Changing a minibinder against an aphid thioredoxin domain

The target was a thioredoxin domain-containing protein from Aphidomorpha, possibly just one domain of it, with this sequence: MFLNVAKNMSFSKIISRTFSLTTTRHRIIKIQDQEDFNSQVLKSKEPVVIDFFATWCGPCKMLLPRIEKIIEEHNGTIHLVKVDIDDNAEIAMEYGVSVVPELVLMKDGKVQGKMIGLQDEDKLKKFVSKLSESSTEKK

The starting design was a minibinder of 85 residues: DLELFEMVVEMARRMMKHGTDEEVHEFLMYYLPIMIERAKDEADRRELESFYARVKKGLDPDDQRQILWQFFLLVRKMAERAAQQ

Predicted structure:
């Protein structure tokens, strides 16, 4: 049943689905503009971690591999997007980003938490885990 | 002041993308006192004064780039307020 369907459509559907998950579903996505942000972040069905960065920012470059690793451990249940503040100043302004690096947790279009600065992996894991944890308060 | 604020915003953006650390320093040293003088909102003026004091003391380049970003945001906000006159 599923195995036979998976074999006939699994190669092309798995490629299409993997293509969607890894390349087009934006597992690691650099936001291009406001419209891209709206679709990838605000309308996302999955929780999103936003990495606000700049190309001149040394600590931003150190943070990225740490947060990427942690997001990969969530097996696609949490999306990571990157926003370059020099290219997307208006988005950074809207979220009150005055210092980079800054991470913002988003769920259902609402901010769930913020973390400023370079942080170690243990702190980052704790921070991101807020998106995976059910709370008794469903907003 | 709208025209001045818009010009400074554009110059700050160019400094963020193309300025050397020395050029950024000189830009901030020149324009921070001008923006302090023109600030009508006391909170804006205090923030600009804080930026200026920090740049004058000498900053590591990354910290100075953070100030440039914050300066850009504040002057842009000042320009938006001026445009709503």
């Amino acid at each position: 049943m599923f195995l036979n369907v998976a074999k006939n459509m699994s190669f092309s559907k798995i490629i299409s689905r993997t293509f969607s998950l890894t390349t087009t579903r934006h597992r690691i996505i650099k936001i291009q503009d406001q419209e891209d942000f709206n679709s990838q972040v605000l309308k996302s069905k999955e929780p999103v971690v936003i990495d606000f960065f700049a190309t001149w920012c040394g600590p931003c470059k150190m943070l990225l591999p740490r947060i990427e690793k942690i997001i990969e451990e969530h097996n696609g249940t949490i999306h990571l997007v990157k926003v370059d503040i020099d290219d997307n100043a208006e988005i950074a302004m809207e979220y009150g980003v005055s210092v980079v690096p800054e991470l913002v947790l988003m769920k259902d279009g609402k901010v769930q938490g913020k973390m400023i600065g370079l942080q170690d992996e243990d702190k980052l894991k704790k921070f991101v885990s807020k998106l995976s944890e059910s709370s008794t308060e469903k907003k | 002041d709208l025209e001045l604020f818009e010009m400074v915003v554009e110059m700050a953006r160019r400094m963020m993308k193309h300025g050397t650390d020395e050029e950024v320093h000189e830009f901030l040293m020149y324009y921070l006192p001008i923006m302090i003088e023109r600030a009508k909102d006391e909170a804006d003026r205090r923030e600009l004064e804080s930026f200026y004091a920090r740049v004058k003391k000498g900053l590591d380049p990354d910290d100075q780039r953070q100030i440039l970003w914050q300066f850009f945001l504040l002057v842009r906000k000042m320009a938006e307020r001026a445009a709503q006159q």

Let's begin with the site. The binder presented mainly helix 4, where R65 and Q66 met a patch formed by the target's W56, V99 and V100. The binder's W69, Q70, F72, L73 and R76 covered the target's I85, the helical stretch from A89 to M93, and the loop residues V97 and S98. From helix 1, the binder's R13 and K17 reached the target's acidic D86 and D87.

All the structures and binding effects here came from computation, not from experiment. In each round a script mutated the best design so far, which we'll call the reference, and the result was compared with it. Mutated positions always belong to the binder.

Round 1. The mutation M to R at position 16, in helix 1, was predicted to strengthen binding. Methionine had only grazed the target's W56 and D86. Arginine formed a salt bridge with D86 and hydrogen bonds to the backbone of I85 and D86, so its long, positive side chain seemed well matched to this acidic loop. Elsewhere, the binder's R13 lost its bond to D86, while its D62 gained a hydrogen bond to the target's G58 backbone and its L73 reached S98. This design became the reference.

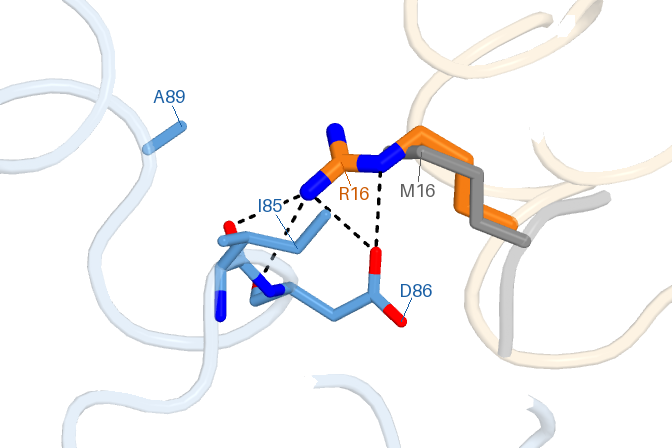
M to R at position 16 near the target's I85, D86 and A89, with the old side chain gray, the new one orange and target residues blue. The close-ups each come from a single predicted structure, whose polar contacts are dashed; the text counts only contacts that most of the models share.

Round 2. Changing Q to E at position 66, in helix 4, was predicted to weaken binding greatly, and the binder could no longer be placed reliably. Glutamine had rested among the target's W56, V99 and V100, hydrogen bonding to the V100 backbone. Glutamate has a similar shape but no amide to donate a bond, and its charge probably suited these nonpolar neighbors poorly. Q66 stayed.

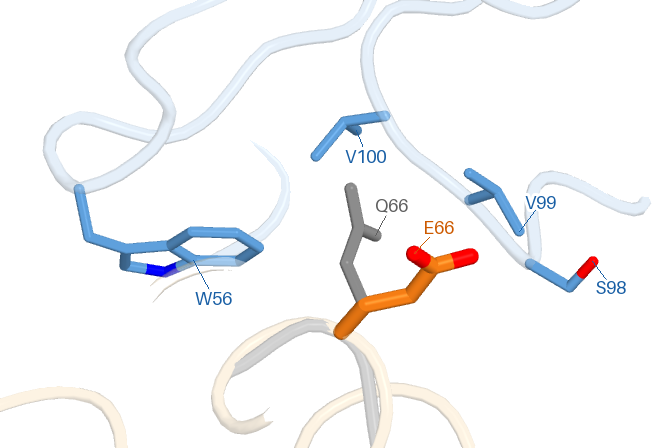
Q to E at position 66, laid onto the earlier design's pose, with the target's W56, S98, V99 and V100.

Round 3. Next came R to P at position 65, predicted to be strongly deleterious. Proline still touched the target's W56, as arginine had, but the binder's D62 lost its bond to G58. Proline lacks the backbone NH that a helix uses for hydrogen bonding, so it may have distorted this part of helix 4. The mutation was dropped.

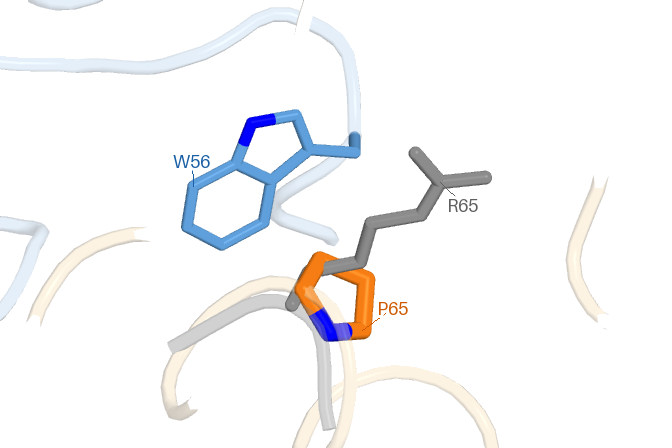
R to P at position 65, beside the target's W56.

Round 4. With R to W at position 16, binding was predicted to weaken sharply, and no trustworthy pose emerged. Tryptophan could not supply arginine's salt bridge to the target's D86. Since uncharged methionine had been tolerated here, the bulky, rigid ring was probably an additional problem. The reference kept R16.

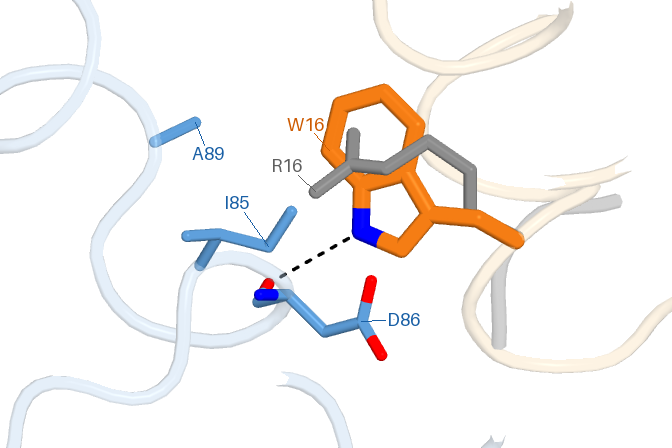
R to W at position 16, with the target's I85, D86 and A89.

Round 5. The mutation W to F at position 69, in helix 4, was predicted to weaken binding. Tryptophan had spread across the target's I85, A89, A92 and S98 and hydrogen bonded to the V97 backbone. Phenylalanine kept only I85 and S98. Its smaller ring has no NH to donate, and both differences plausibly mattered. W69 was retained.

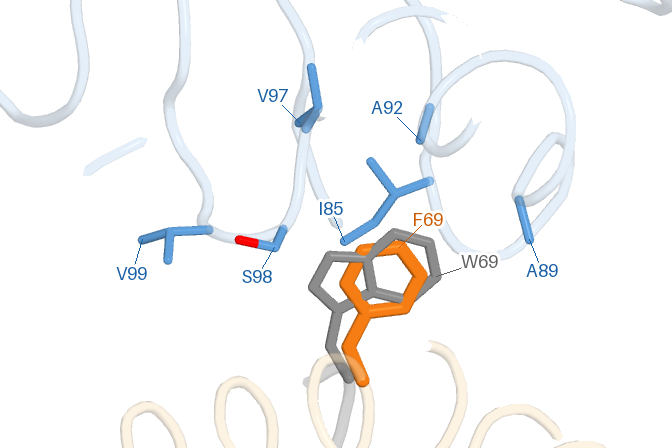
W to F at position 69, among the target's I85, A89, A92, V97, S98 and V99.

Round 6. Changing W to L at position 69 was predicted to be highly deleterious, leaving the binder's placement uncertain. Leucine is hydrophobic, but it offers neither a broad, flat face for the target's I85, A89 and A92 nor a donor for V97. Hydrophobicity alone apparently fell short, and the reference was unchanged.

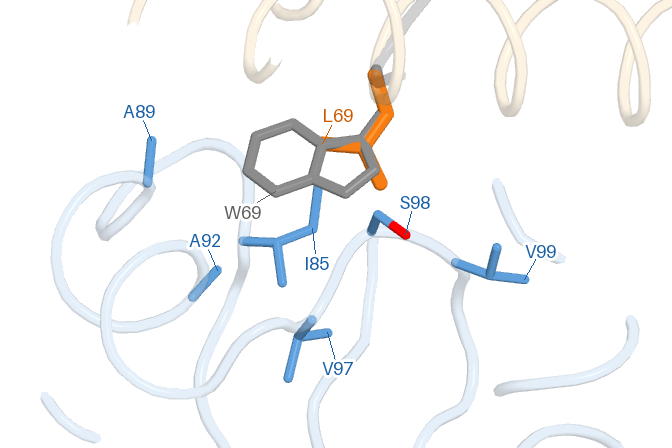
W to L at position 69, with the target's I85, A89, A92, V97, S98 and V99.

Round 7. Together, R to H at position 16 and D to F at position 62 were predicted to weaken binding. Histidine hydrogen bonded to the target's W56 and D86 but lacked arginine's salt bridge and bond to I85. Phenylalanine, in helix 4, exchanged the G58 hydrogen bond for packing against the target's W56, C57 and P59. The new contacts seemingly did not repay the losses, though the cost could not be divided between the mutations. Neither was kept.

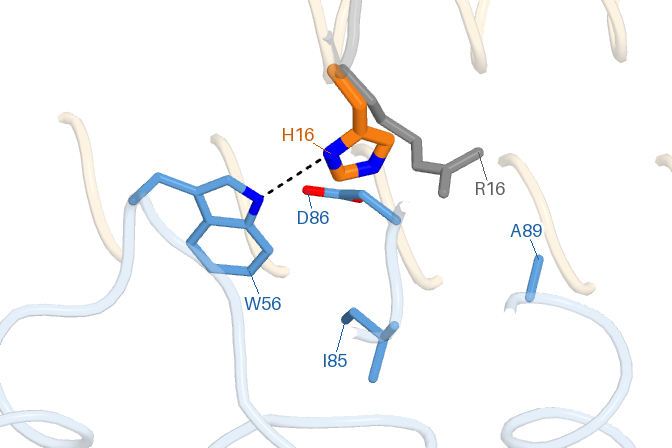
R to H at position 16, near the target's W56, I85, D86 and A89.

Round 8. For F to Y at position 72, in helix 4, the predicted effect was beneficial. Both rings lay against the target's A89, so the contacts did not explain the gain. Tyrosine's hydroxyl may simply have suited a partly exposed position. Y72 joined R16 in the new reference.

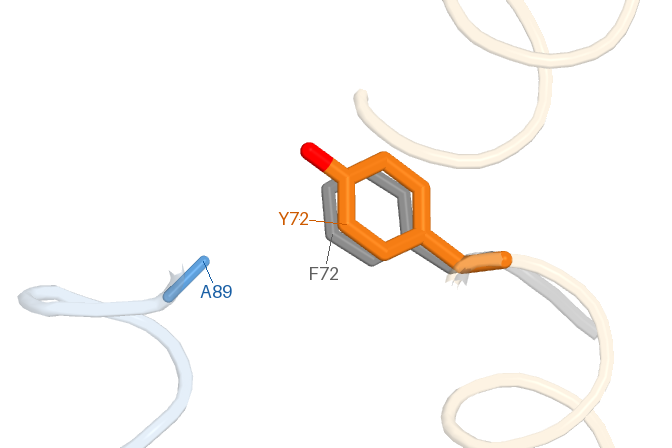
F to Y at position 72, next to the target's A89.

Round 9. The mutation R to D at position 16 was predicted to weaken binding severely, with no dependable pose. Where arginine had paired with the target's D86 and bonded to the I85 backbone, aspartate offered a short, negative side chain that the acidic loop would likely repel. It was discarded.

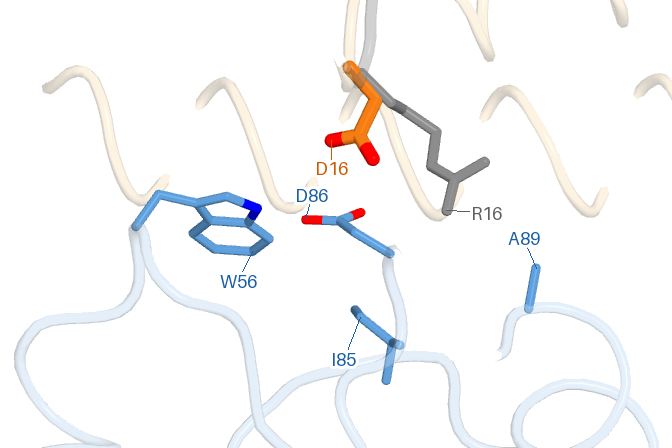
R to D at position 16, laid onto the earlier design's pose, with the target's W56, I85, D86 and A89.

Round 10. Changing R to F at position 65 was predicted to be roughly neutral. Phenylalanine lay against the target's W56 as arginine had, although the binder's R16 lost its bond to I85. Positive charge thus seemed dispensable at position 65, which supported the idea that proline's problem was its backbone. The reference kept R65.

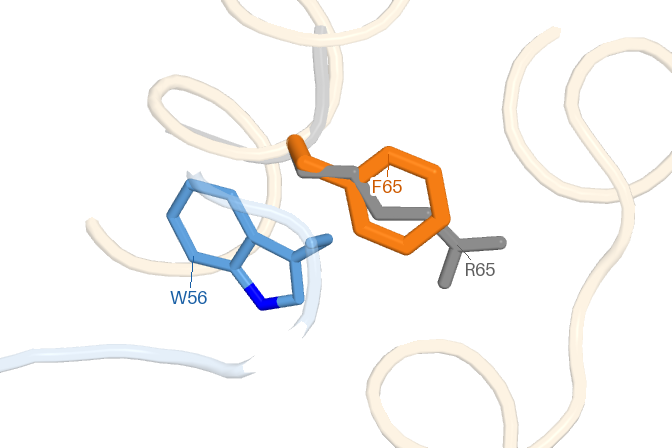
R to F at position 65, with the target's W56.

Round 11. The pair Q to K at position 66 and L to F at position 73 was predicted to be strongly deleterious. Lysine kept the target's W56 but lost V99 and the V100 hydrogen bond. Phenylalanine added the target's G96 to leucine's contacts with M93 and S98. The binder also shifted, and its D62 and Q70 lost their bonds to the backbone of G58 and S98. Either mutation could have unseated helix 4, and both were rejected.

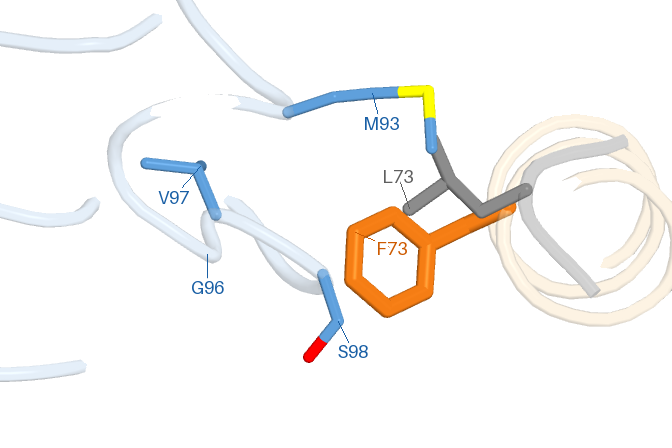
L to F at position 73, near the target's M93, G96, V97 and S98.

Round 12. With R to K at position 16, binding was predicted to weaken. Lysine preserved the salt bridge with the target's D86 but not the bond to I85. That bond had also disappeared in round 10 at no clear cost, so it was probably not the whole story. Arginine's broader charged group may fit this loop better, and it stayed.

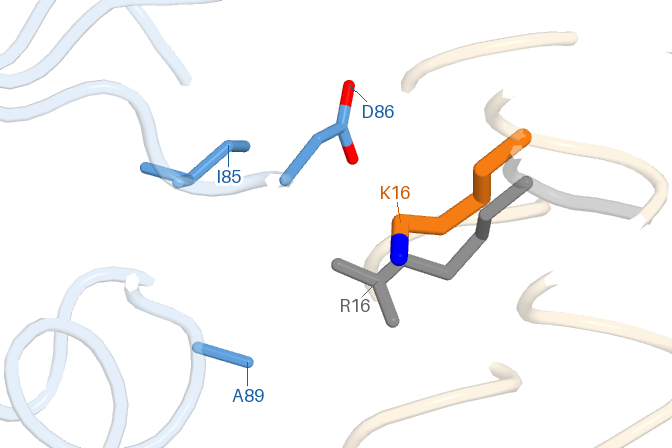
R to K at position 16, beside the target's I85, D86 and A89.

Round 13. The mutation D to W at position 62 was predicted to weaken binding considerably. Aspartate's hydrogen bond to the target's G58 backbone gave way to packing against P59. As with phenylalanine in round 7, a large ring seemed a poor substitute for a small acceptor beside this backbone. D62 was retained.

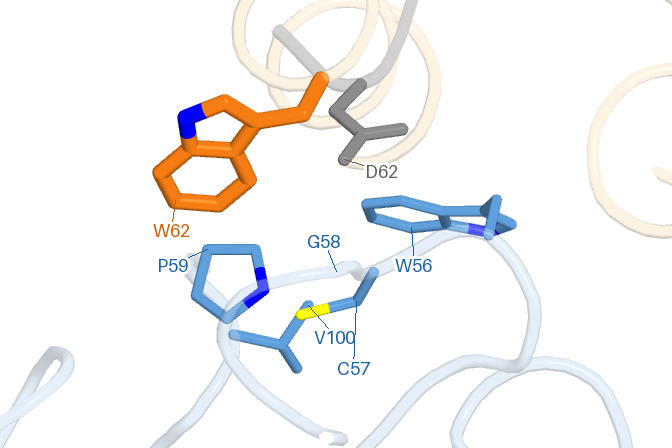
D to W at position 62, with the target's W56, C57, G58, P59 and V100.

Round 14. Changing L to I at position 73, in helix 4, was predicted to strengthen binding. Both isomers touched the target's M93 and S98, so the contacts gave no clear reason. Isoleucine branches closer to the backbone and may have fitted more snugly. The reference now carried R16, Y72 and I73.

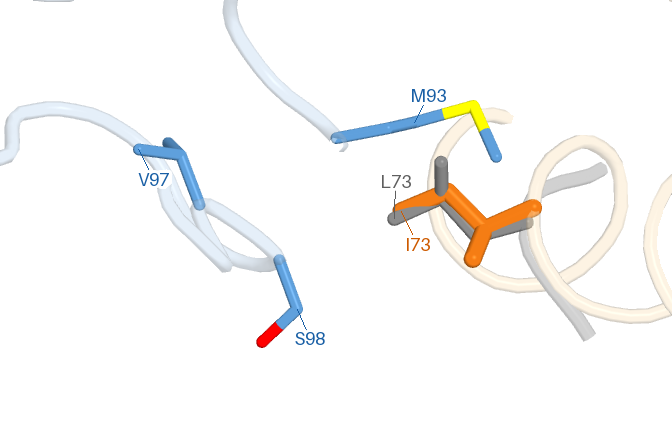
L to I at position 73, near the target's M93, V97 and S98.

Round 15. The mutation Q to I at position 66 was predicted to be deleterious. Isoleucine still touched the target's W56 but lost V99 and the V100 hydrogen bond, and the binder's I73 lost contact with S98. Despite its nonpolar surroundings, this position appeared to need glutamine's reach and neutral amide. Q66 remained.

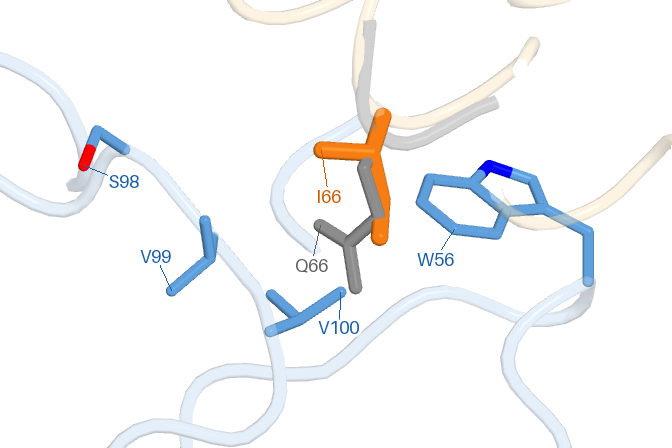
Q to I at position 66, with the target's W56, S98, V99 and V100.

Round 16. Combining W to F at position 69 with I to L at position 73 was predicted to weaken binding greatly. Phenylalanine touched the target's I85, A89 and S98 but lost A92 and the V97 hydrogen bond, while leucine kept M93 and S98. Each residue had been the less favored option in rounds 5 and 14, so their costs may have added up. Neither was carried forward.

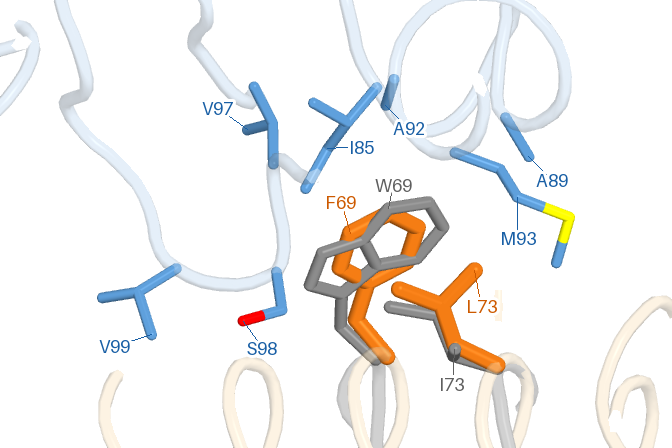
W to F at position 69 and I to L at position 73, with the target's I85, A89, A92, M93, V97, S98 and V99.

Round 17. For W to Q at position 69, the predicted effect was strongly deleterious, and the pose was unreliable. Glutamine could in principle donate a hydrogen bond to the target's V97, but it lacks the ring that covered I85, A89 and A92. A donor alone was apparently not enough, and tryptophan stayed.

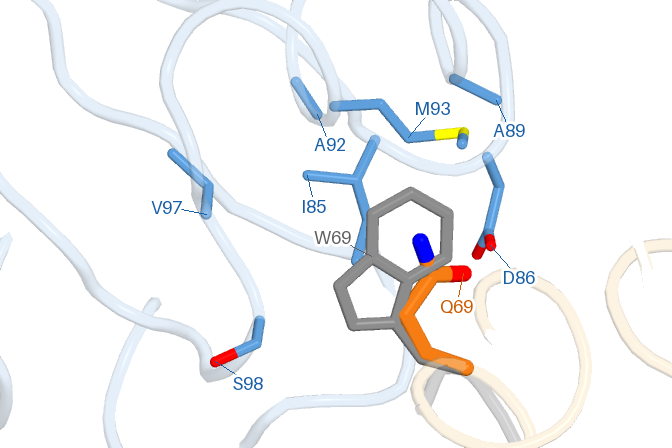
W to Q at position 69, laid onto the earlier design's pose, with the target's I85, D86, A89, A92, M93, V97 and S98.

Round 18. Changing Y to K at position 72 was predicted to weaken binding drastically, and no convincing pose was found. Tyrosine, like phenylalanine before it, had set a ring against the target's A89. A flexible, charged lysine was probably a poor cover for that small nonpolar residue. The reference kept Y72.

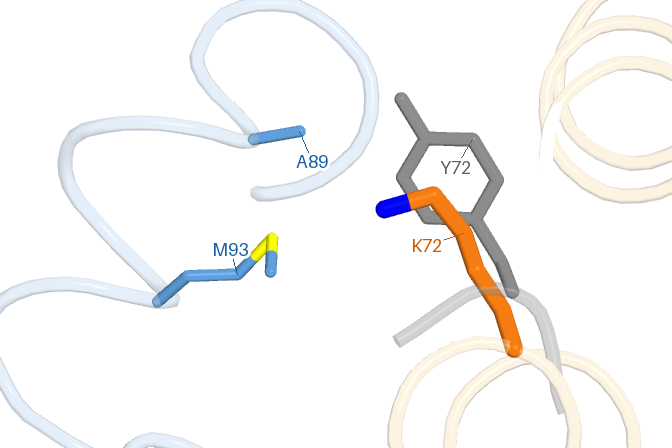
Y to K at position 72, with the target's A89 and M93.

Round 19. The mutations Y to K at position 30 and P to K at position 33, both in helix 2, were together predicted to be beneficial. Neither position made a lasting target contact before or after, and the binder's Q70 stopped packing against S98, so contacts did not account for the gain. Removing a helical proline or adding positive charge might have helped indirectly, but the mutations were not tested separately. Both were kept.

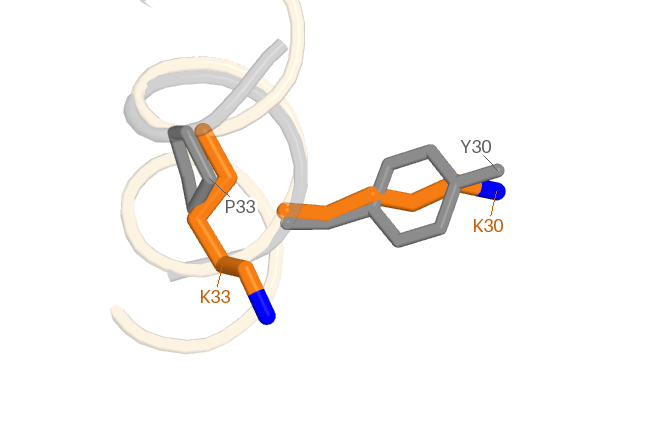
Y to K at position 30 and P to K at position 33, with no target residue close enough to be drawn.

That brings us to the best design overall, which carried R16, K30, K33, Y72 and I73. It had a confidently modelled interface and was predicted to bind far more strongly than the starting design. Its sequence was: DLELFEMVVEMARRMRKHGTDEEVHEFLMKYLKIMIERAKDEADRRELESFYARVKKGLDPDDQRQILWQFYILVRKMAERAAQQ

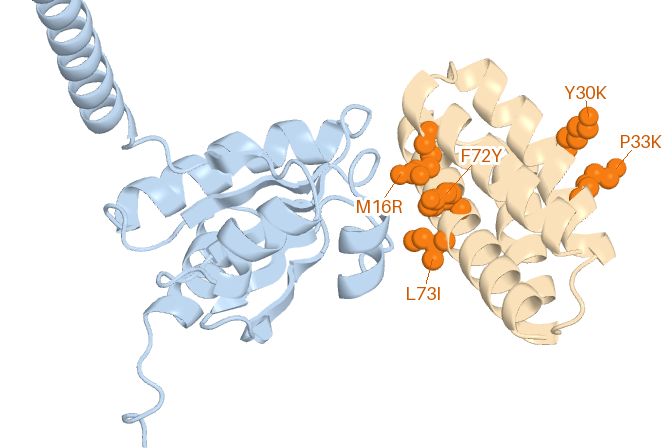
The whole final complex, with the target pale blue, the binder pale orange and side chains that differ from the start as orange spheres.

So what did this target want from a binder? On helix 4, the predictions favored tryptophan at position 69, covering the target's surface around I85, A89 and A92 while bonding to the V97 backbone. They favored glutamine at 66 for the V100 backbone and aspartate at 62 for that of G58. Tyrosine was preferred at 72, against A89, and isoleucine at 73, against M93 and S98. Position 65 accepted arginine or phenylalanine beside W56.

At the target's acidic D86, the predictions favored arginine at binder position 16, even over lysine. The binder's K17 and R76 formed further salt bridges with D87 and E90, and its Q70 bonded to the S98 backbone, though none of these was tested by mutation. Away from the interface, the lysines at 30 and 33 were favored as a pair.

The predictions argued against an acid or a bulky ring at 16, tryptophan at 62, proline at 65, a charged or nonpolar replacement at 66, a smaller side chain at 69, and lysine in place of the ring at 72.